Fitting a Minibinder to a Flexivirga Ribonuclease

The target is a ribonuclease from Flexivirga, and its sequence here may cover just one domain. The binding site consists mostly of loops, with some strand and helix residues, and mixes charged side chains with aromatic rings.

Target sequence: MKTLLPRLGYTIAAASLVAGVGIAGAEAPARAAGTLPSCALSSLPPEATTTANLIKQGGPFPYPNNDGVVFQNREGILPQQAASYYHEYTVKTPNSTTRGARRIVTGGTPLTSPPNWYYTGDHYASFCKITGV

The starting design is a helical minibinder of 94 residues: NDAEFDREMYRLVARAKELVAAVKSGRATEETPAQIQEVHAAILRLEQRVRAFIRRHRLSGDPEIRAQLEANFVRLDTLHVALNGLDDAYAALQ

Predicted structure:
């Protein structure tokens, strides 16, 4: 229809990021996925390393009802993948009585040594791809 | 306002828990999948409103706004957990 020229709000790649609404040929999510920034694990809060180590050990996790569950990637910020590809884990926020907003999301198998690792500090609104894990 | 939002959120979360429990206990009916989809859609609409607030304000240095962001992250986590429960329940009925 309209080219749907990305409005100014499209600084995040436009209506194309509106999750491929039933059009098989619309591959905008793939391009958005290819533009994720990288972040070294050593540059993240030290609790991210703690969580990464727990993931490599297979737990036990501090929030057993929340840690290790499937992350659905509903907004399509991460690369589009098969169901159950992504799993999420809490990164503790110091001095917080809540789970906070920090997470590691892993992609792929095995769960203790996944090929892909992502960090969010804002409850899944943005991600960086973790390096040096 | 926050009080109205929280009342609607708690109502939907409670309904989600009822539907999940019905599925887990074998008490689902032929209407349960549609009810799950309806509640799921309503929760997604609330989630979008919270994310719009966060997107608008996440760079603010104002301490009052930062406190509101923290509260909204708690709301997102509450909604996220409810959506995961509904997704699991729906998959179990398929």
């Amino acid at each position: 229809m309209k080219t749907l020229l990305p409005r100014l709000g499209y600084t995040i790649a436009a209506a194309s990021l509106v999750a491929g609404v039933g059009i098989a040929g619309a591959e905008a999510p793939a391009r958005a996925a290819g533009t994720l920034p990288s972040c070294a694990l050593s540059s993240l809060p030290p609790e991210a390393t703690t969580t990464a180590n727990l993931i490599k050990q297979g737990g036990p996790f501090p929030y057993p009802n929340n840690d290790g569950v499937v992350f659905q990637n509903r907004e399509g910020i991460l690369p589009q993948q098969a169901a159950s590809y992504y799993h999420e884990y809490t990164v503790k926020t110091p001095n917080s009585t809540t789970r906070g907003a920090r997470r590691i999301v892993t992609g792929g198998t095995p769960l203790t040594s996944p090929p892909n690792w992502y960090y969010t500090g804002d409850h899944y609104a943005s991600f960086c791809k973790i390096t040096g894990v | 306002n926050d009080a109205e939002f929280d009342r609607e959120m708690y109502r939907l979360v409670a309904r989600a828990k009822e539907l999940v429990a019905a599925v887990k206990s074998g008490r689902a009916t032929e209407e349960t999948p549609a009810q799950i989809q309806e509640v799921h859609a309503a929760i997604l609409r609330l989630e979008q409103r919270v994310r719009a607030f966060i997107r608008r304000h996440r760079l603010s240095g104002d301490p009052e706004i930062r406190a509101q962001l923290e509260a909204n992250f708690v709301r997102l986590d509450t909604l996220h957990v409810a959506l995961n429960g509904l997704d699991d329940a729906y998959a179990a009925l398929q």

All structures and all gains or losses in binding are computed, with no measurement to confirm them. Each candidate makes one swap in the binder and is compared with the reference, the best design so far.

Problem: What does D77W, in the binder's third helix, do to the starting design?

Solution: It is predicted to weaken binding greatly. The binder's D77 forms salt bridges with the target's R99 and R103 and a hydrogen bond with its H123. Tryptophan is bulky and uncharged, so it probably suits this positive patch poorly, although the candidate cannot be placed reliably on the target.

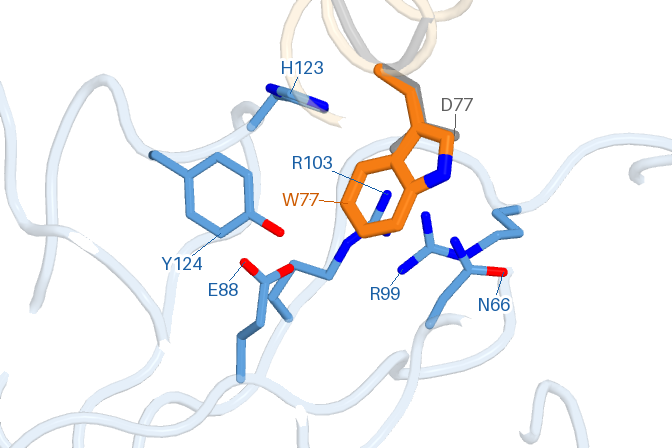
D77W is shown with the old side chain in gray, the new one in orange, and target residues including R99, R103 and H123 in blue. Here and below, any dashes link polar atoms that lie close in one sampled model; the text follows the consensus of the predictions, so the two can differ.

Problem: How does R51N, in the second helix, fare?

Solution: This candidate ranks lower. The binder's R51 makes a salt bridge with target E75 and a hydrogen bond to the backbone of target H123. Asparagine, shorter and neutral, merely rests against E75, and the missing polar contacts are a likely cost.

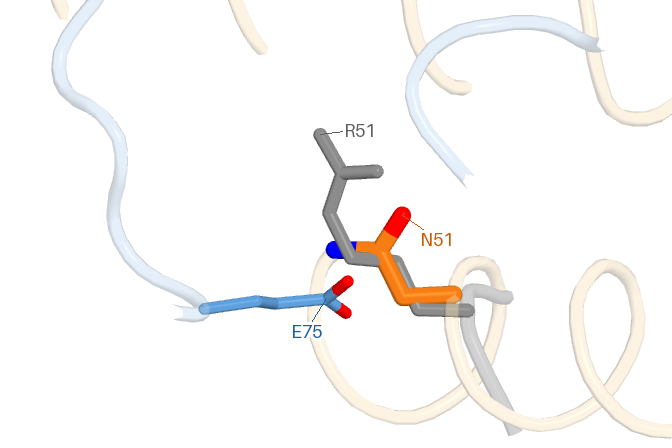
R51N is shown beside target E75.

Problem: What follows from D77Q, which puts an amide in place of an acid?

Solution: Binding is predicted to be severely impaired, and no trustworthy pose emerges. Glutamine can form hydrogen bonds, but it is longer than aspartate and has no charge to pair with the target's arginines. Polarity alone appears insufficient.

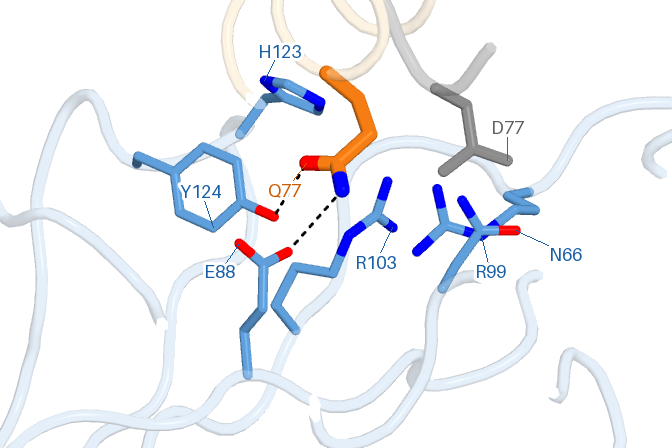
D77Q appears among target residues including R99, R103 and H123.

Problem: Does V74I, in the third helix, help or hurt?

Solution: The swap is predicted to weaken binding. Valine lies against the target's T98, and isoleucine, one carbon larger, does the same. The contacts do not explain the loss.

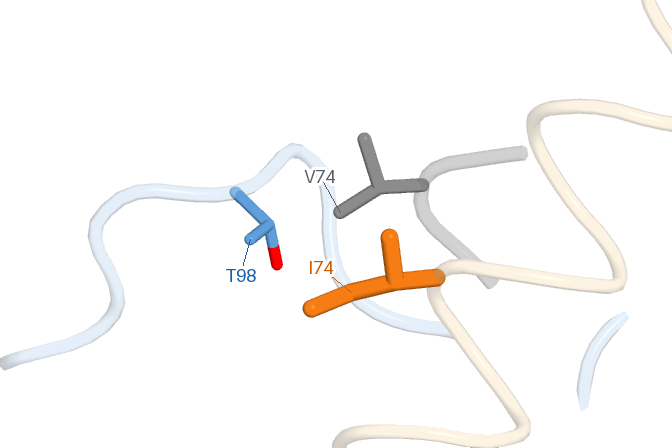
V74I is drawn next to target T98.

Problem: What happens with R51L, which brings in a hydrophobic side chain?

Solution: It ranks far lower, and its position on the target is uncertain. Leucine's side chain can neither pair with target E75 nor donate a hydrogen bond to the backbone of target H123. Since asparagine costs less, this position seems to prefer a polar group.

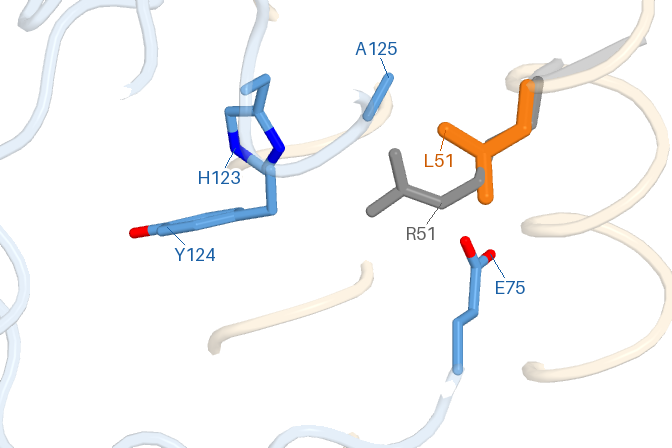
R51L is shown with target E75, H123, Y124 and A125.

Problem: How does F73M, in the third helix, compare with the reference?

Solution: It is predicted to impair binding. The binder's phenylalanine nestles against target A101, D122 and H123. Methionine still touches A101 and H123, and its backbone hydrogen-bonds to H123, but the contact with D122 is gone. A flexible chain may cover this surface less well than a flat ring.

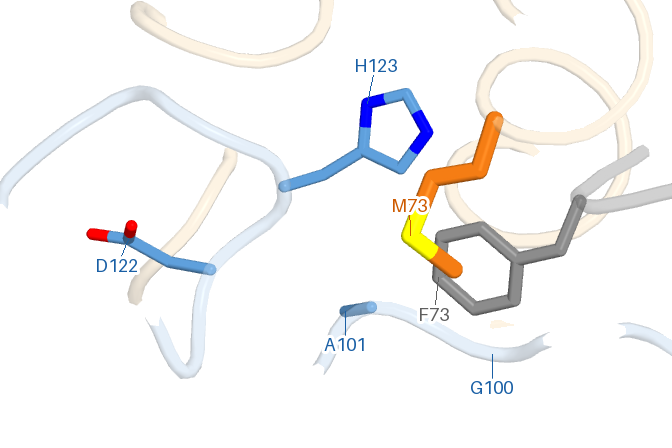
F73M appears with target G100, A101, D122 and H123.

Problem: Where does R51Q place the design?

Solution: It ranks lower. The binder shifts, and glutamine leans on target E75 without arginine's salt bridge or its hydrogen bond to the target's H123 backbone. In this setting, simple contact apparently fails to replace those bonds.

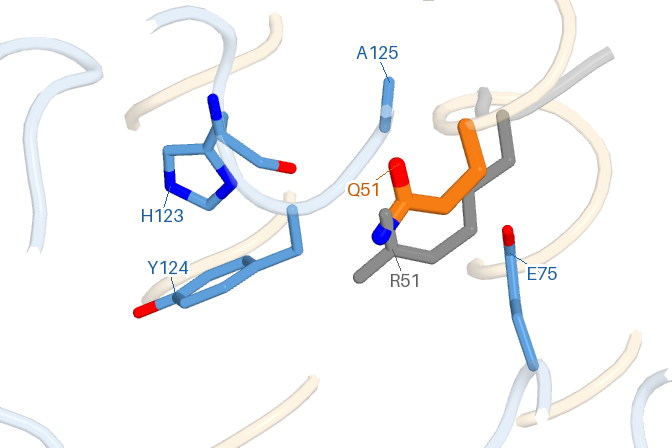
R51Q is drawn with target E75, H123, Y124 and A125.

Problem: What is the effect of D77H, which introduces a small polar ring?

Solution: It is predicted to weaken binding sharply, leaving no dependable model of the complex. Histidine can hydrogen-bond, but it cannot supply the negative charge that target R99 and R103 seem to require.

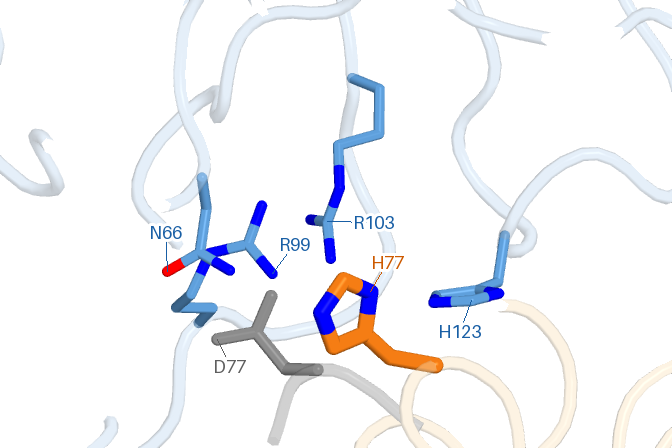
D77H is shown with target N66, R99, R103 and H123.

Problem: How does the design respond to F73H, an exchange of one ring for another?

Solution: The candidate ranks far lower and has no reliable pose. Histidine is smaller and more polar than the phenylalanine that covers target A101, D122 and H123. Together with the milder loss for methionine, this suggests that nonpolar surface matters here as well as shape.

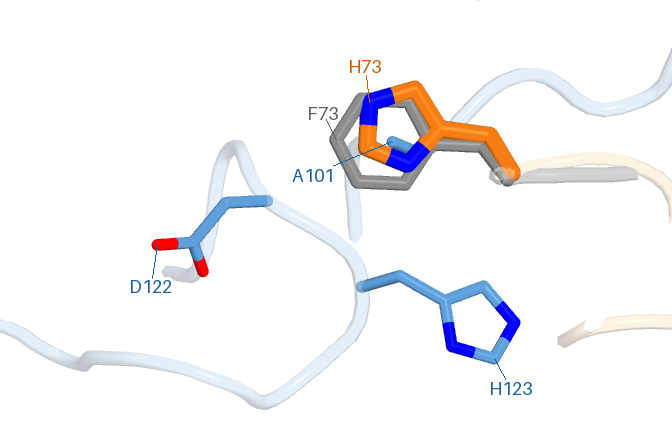
F73H appears beside target A101, D122 and H123.

Problem: What comes of L76A, which shortens a side chain in the third helix?

Solution: It is predicted to strengthen binding greatly, and the candidate becomes the reference. Leucine presses against target H123, whereas alanine only grazes it. Elsewhere, the binder's loop residue R58 gains close contact with target D122. Leucine may crowd the target's loop, so that trimming it lets the surrounding surfaces settle together.

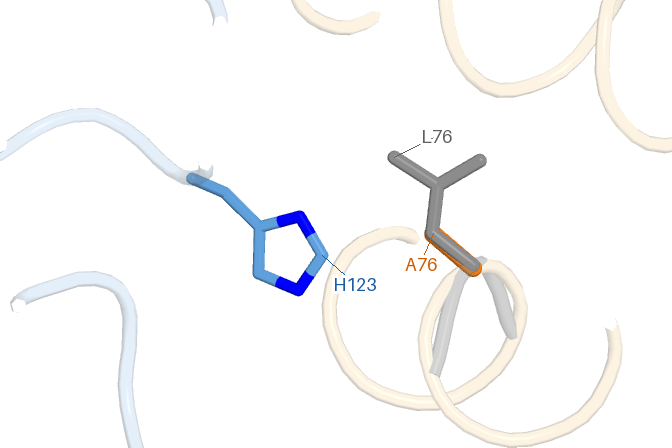
L76A is shown next to target H123.

Problem: With L76A carried forward, what does D77Y do?

Solution: It is predicted to impair binding badly, and the binder cannot be positioned with confidence. Tyrosine's bulky ring and neutral hydroxyl are probably no substitute for the salt bridges to target R99 and R103. Every replacement tried here removes the negative charge, and every one ranks far lower.

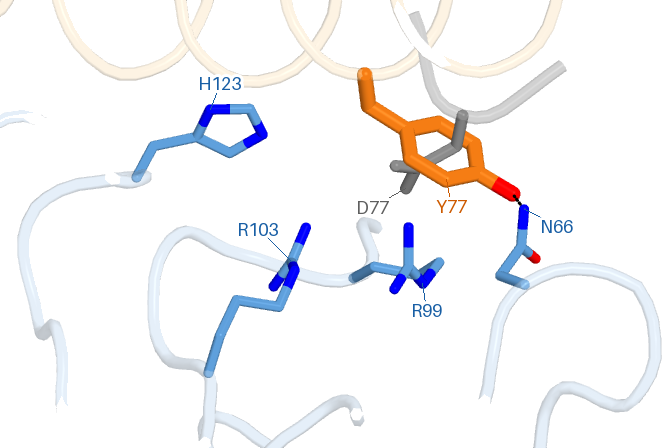
D77Y is drawn with target N66, R99, R103 and H123.

Problem: How does Y90F, near the end of the third helix, turn out?

Solution: Predicted binding is essentially unchanged, so the reference stays. Tyrosine touches the target's L4, and phenylalanine touches both its T3 and L4. The hydroxyl seems to contribute little.

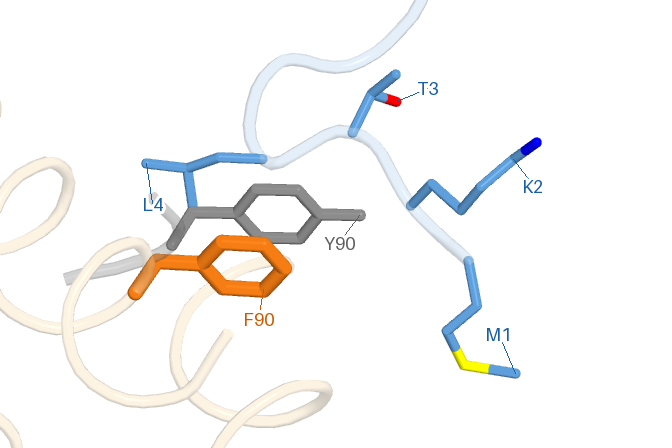
Y90F appears with target M1, K2, T3 and L4.

Problem: What does R51Q do when the binder carries A76?

Solution: This time it is predicted to improve binding, and R51Q/L76A becomes the reference. In the L76A design, R51 keeps its salt bridge with target E75 but lacks the hydrogen bond to the backbone of target H123. Glutamine gives up the bridge and makes that bond, while the pose shifts and binder I54 comes against H123. The same swap ranks lower alongside L76, so the room left by alanine may let glutamine reach its partner.

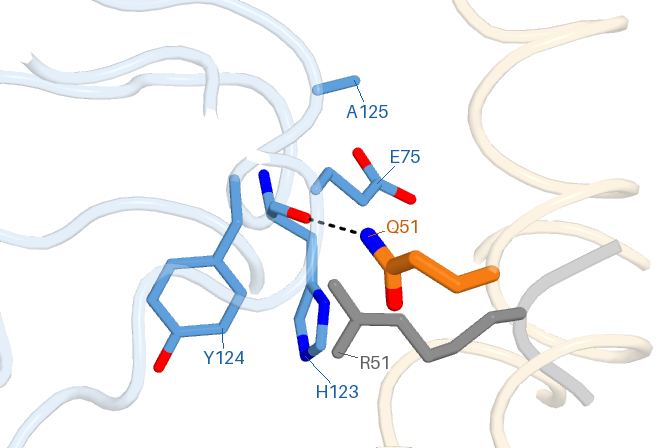
R51Q is shown near target E75, H123, Y124 and A125.

Problem: What is the result of E31S, early in the second helix?

Solution: It ranks about level with the reference and is not kept. The pose moves, but neither glutamate nor serine makes lasting contact with the target, which probably explains the indifference.

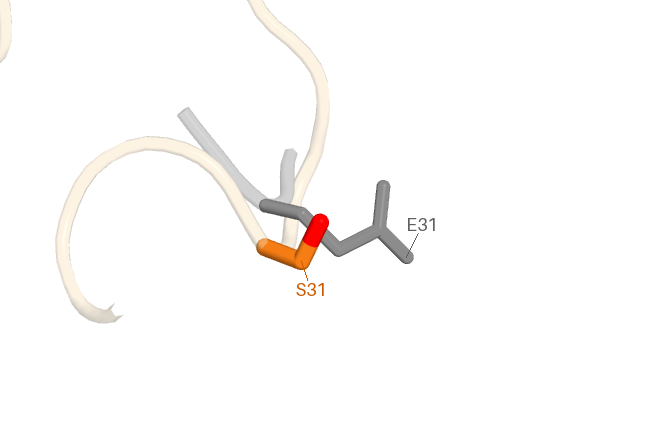
E31S is shown with no target residue near enough to draw.

Problem: How does E47Y, further along the second helix, compare?

Solution: It ranks higher and joins the reference. The binder's E47 has no stable partner before the swap, and in the starting design it sits near the like charge of target E75. Tyrosine lies against E75 and hydrogen-bonds to it.

As the pose shifts, binder Q51 gains a hydrogen bond to target E75, binder R58 gains one to target S126, and binder F73 meets target D122. In exchange, target H123 loses its contact with binder I54 and its bond to the F73 backbone, and target T98 parts from binder V74. Replacing an acid with a hydrogen bond donor beside E75 plausibly helps, though the wider rearrangement may also contribute.

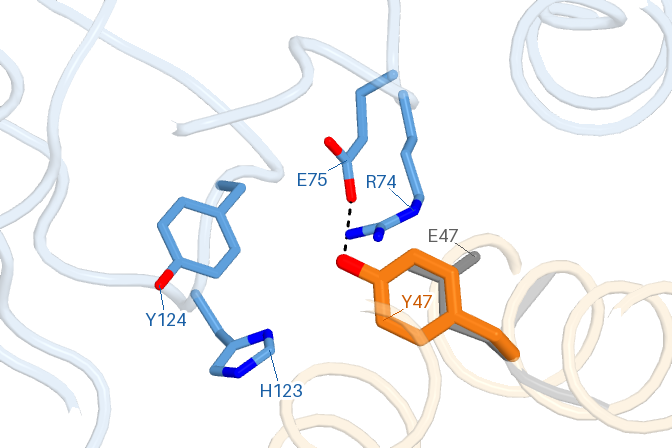
E47Y appears with target R74, E75, H123 and Y124.

Problem: What does N72A, in the third helix, mean for binding?

Solution: The prediction is about the same, and the reference is retained. Although the binder shifts, neither asparagine nor alanine engages the target steadily. A position can adjoin an interface residue such as binder F73 and still appear to matter little.

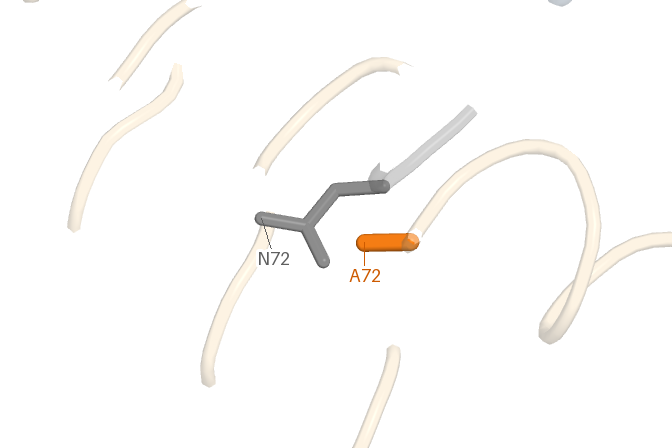
N72A is drawn without target residues, as none lies close enough.

Problem: Where does F73Y, which adds a hydroxyl to the ring, rank?

Solution: It roughly ties with the reference, so phenylalanine stays. Despite a change in pose, tyrosine covers the same target residues, A101, D122 and H123. Unlike methionine and histidine, it preserves the six-membered aromatic ring, which may be the feature that counts.

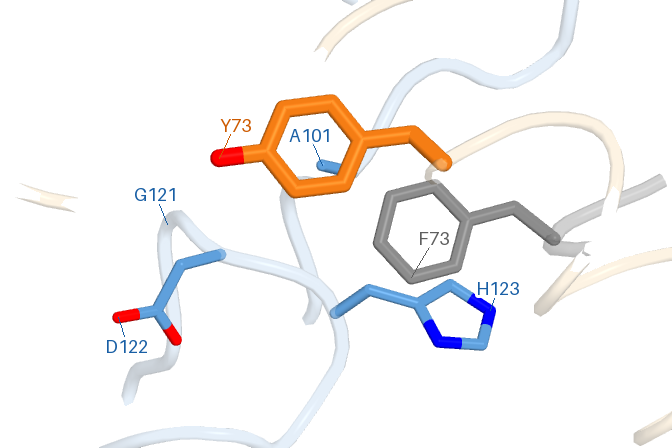
F73Y is shown with target A101, G121, D122 and H123.

Problem: What happens with H80M, in the third helix?

Solution: The swap is predicted to weaken binding and is dropped. The binder's H80 sits among target F71, E88, H123 and Y124, and hydrogen-bonds to target R74, E88 and Y124. Methionine keeps only the packing against Y124, and probably cannot replace that polar network.

The binder also moves. Its I54 and the backbone of its F73 regain target H123, and its V74 regains target T98. However, its Y47 no longer lies against target E75, its R58 loses the bond to target S126, and its F73 leaves target D122.

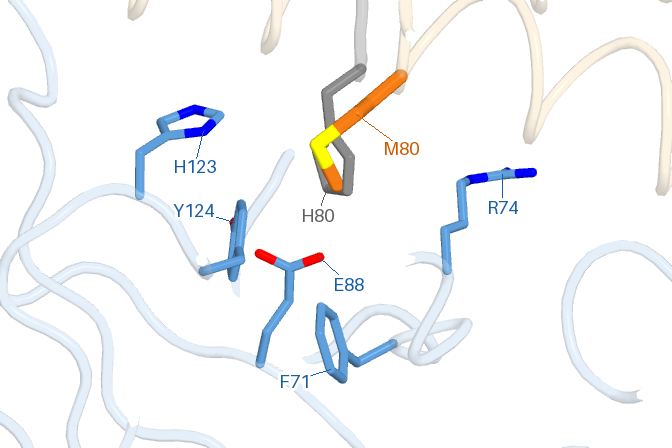
H80M appears among target F71, R74, E88, H123 and Y124.

The best design overall is E47Y/R51Q/L76A, which ranks far higher than the start and has a confidently predicted interface.

Final sequence: NDAEFDREMYRLVARAKELVAAVKSGRATEETPAQIQEVHAAILRLYQRVQAFIRRHRLSGDPEIRAQLEANFVRADTLHVALNGLDDAYAALQ

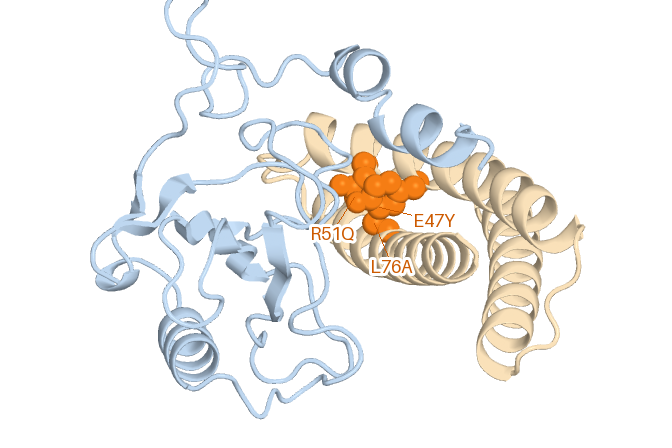
The whole final complex is shown with the target in pale blue, the binder in pale orange, and the side chains of E47Y/R51Q/L76A as orange spheres.

The predictions favor a binder whose third helix carries most of the interface. Position 77 calls for aspartate facing target R99 and R103, position 73 for a phenylalanine or tyrosine ring over target A101, D122 and H123, and position 80 for histidine bonding to target R74, E88 and Y124. Position 76 does better with a small alanine beside target H123. The binder's L83, N84 and D87 gather around target R74, and its R58 pairs with target D122, though no candidate tests these positions.

On the second helix, the predictions favor neutral hydrogen bond donors near target E75: tyrosine at 47 and, once 76 is alanine, glutamine at 51. They argue against removing the charge at 77, and against leucine at 51 or 76, methionine or histidine at 73, isoleucine at 74, and methionine at 80.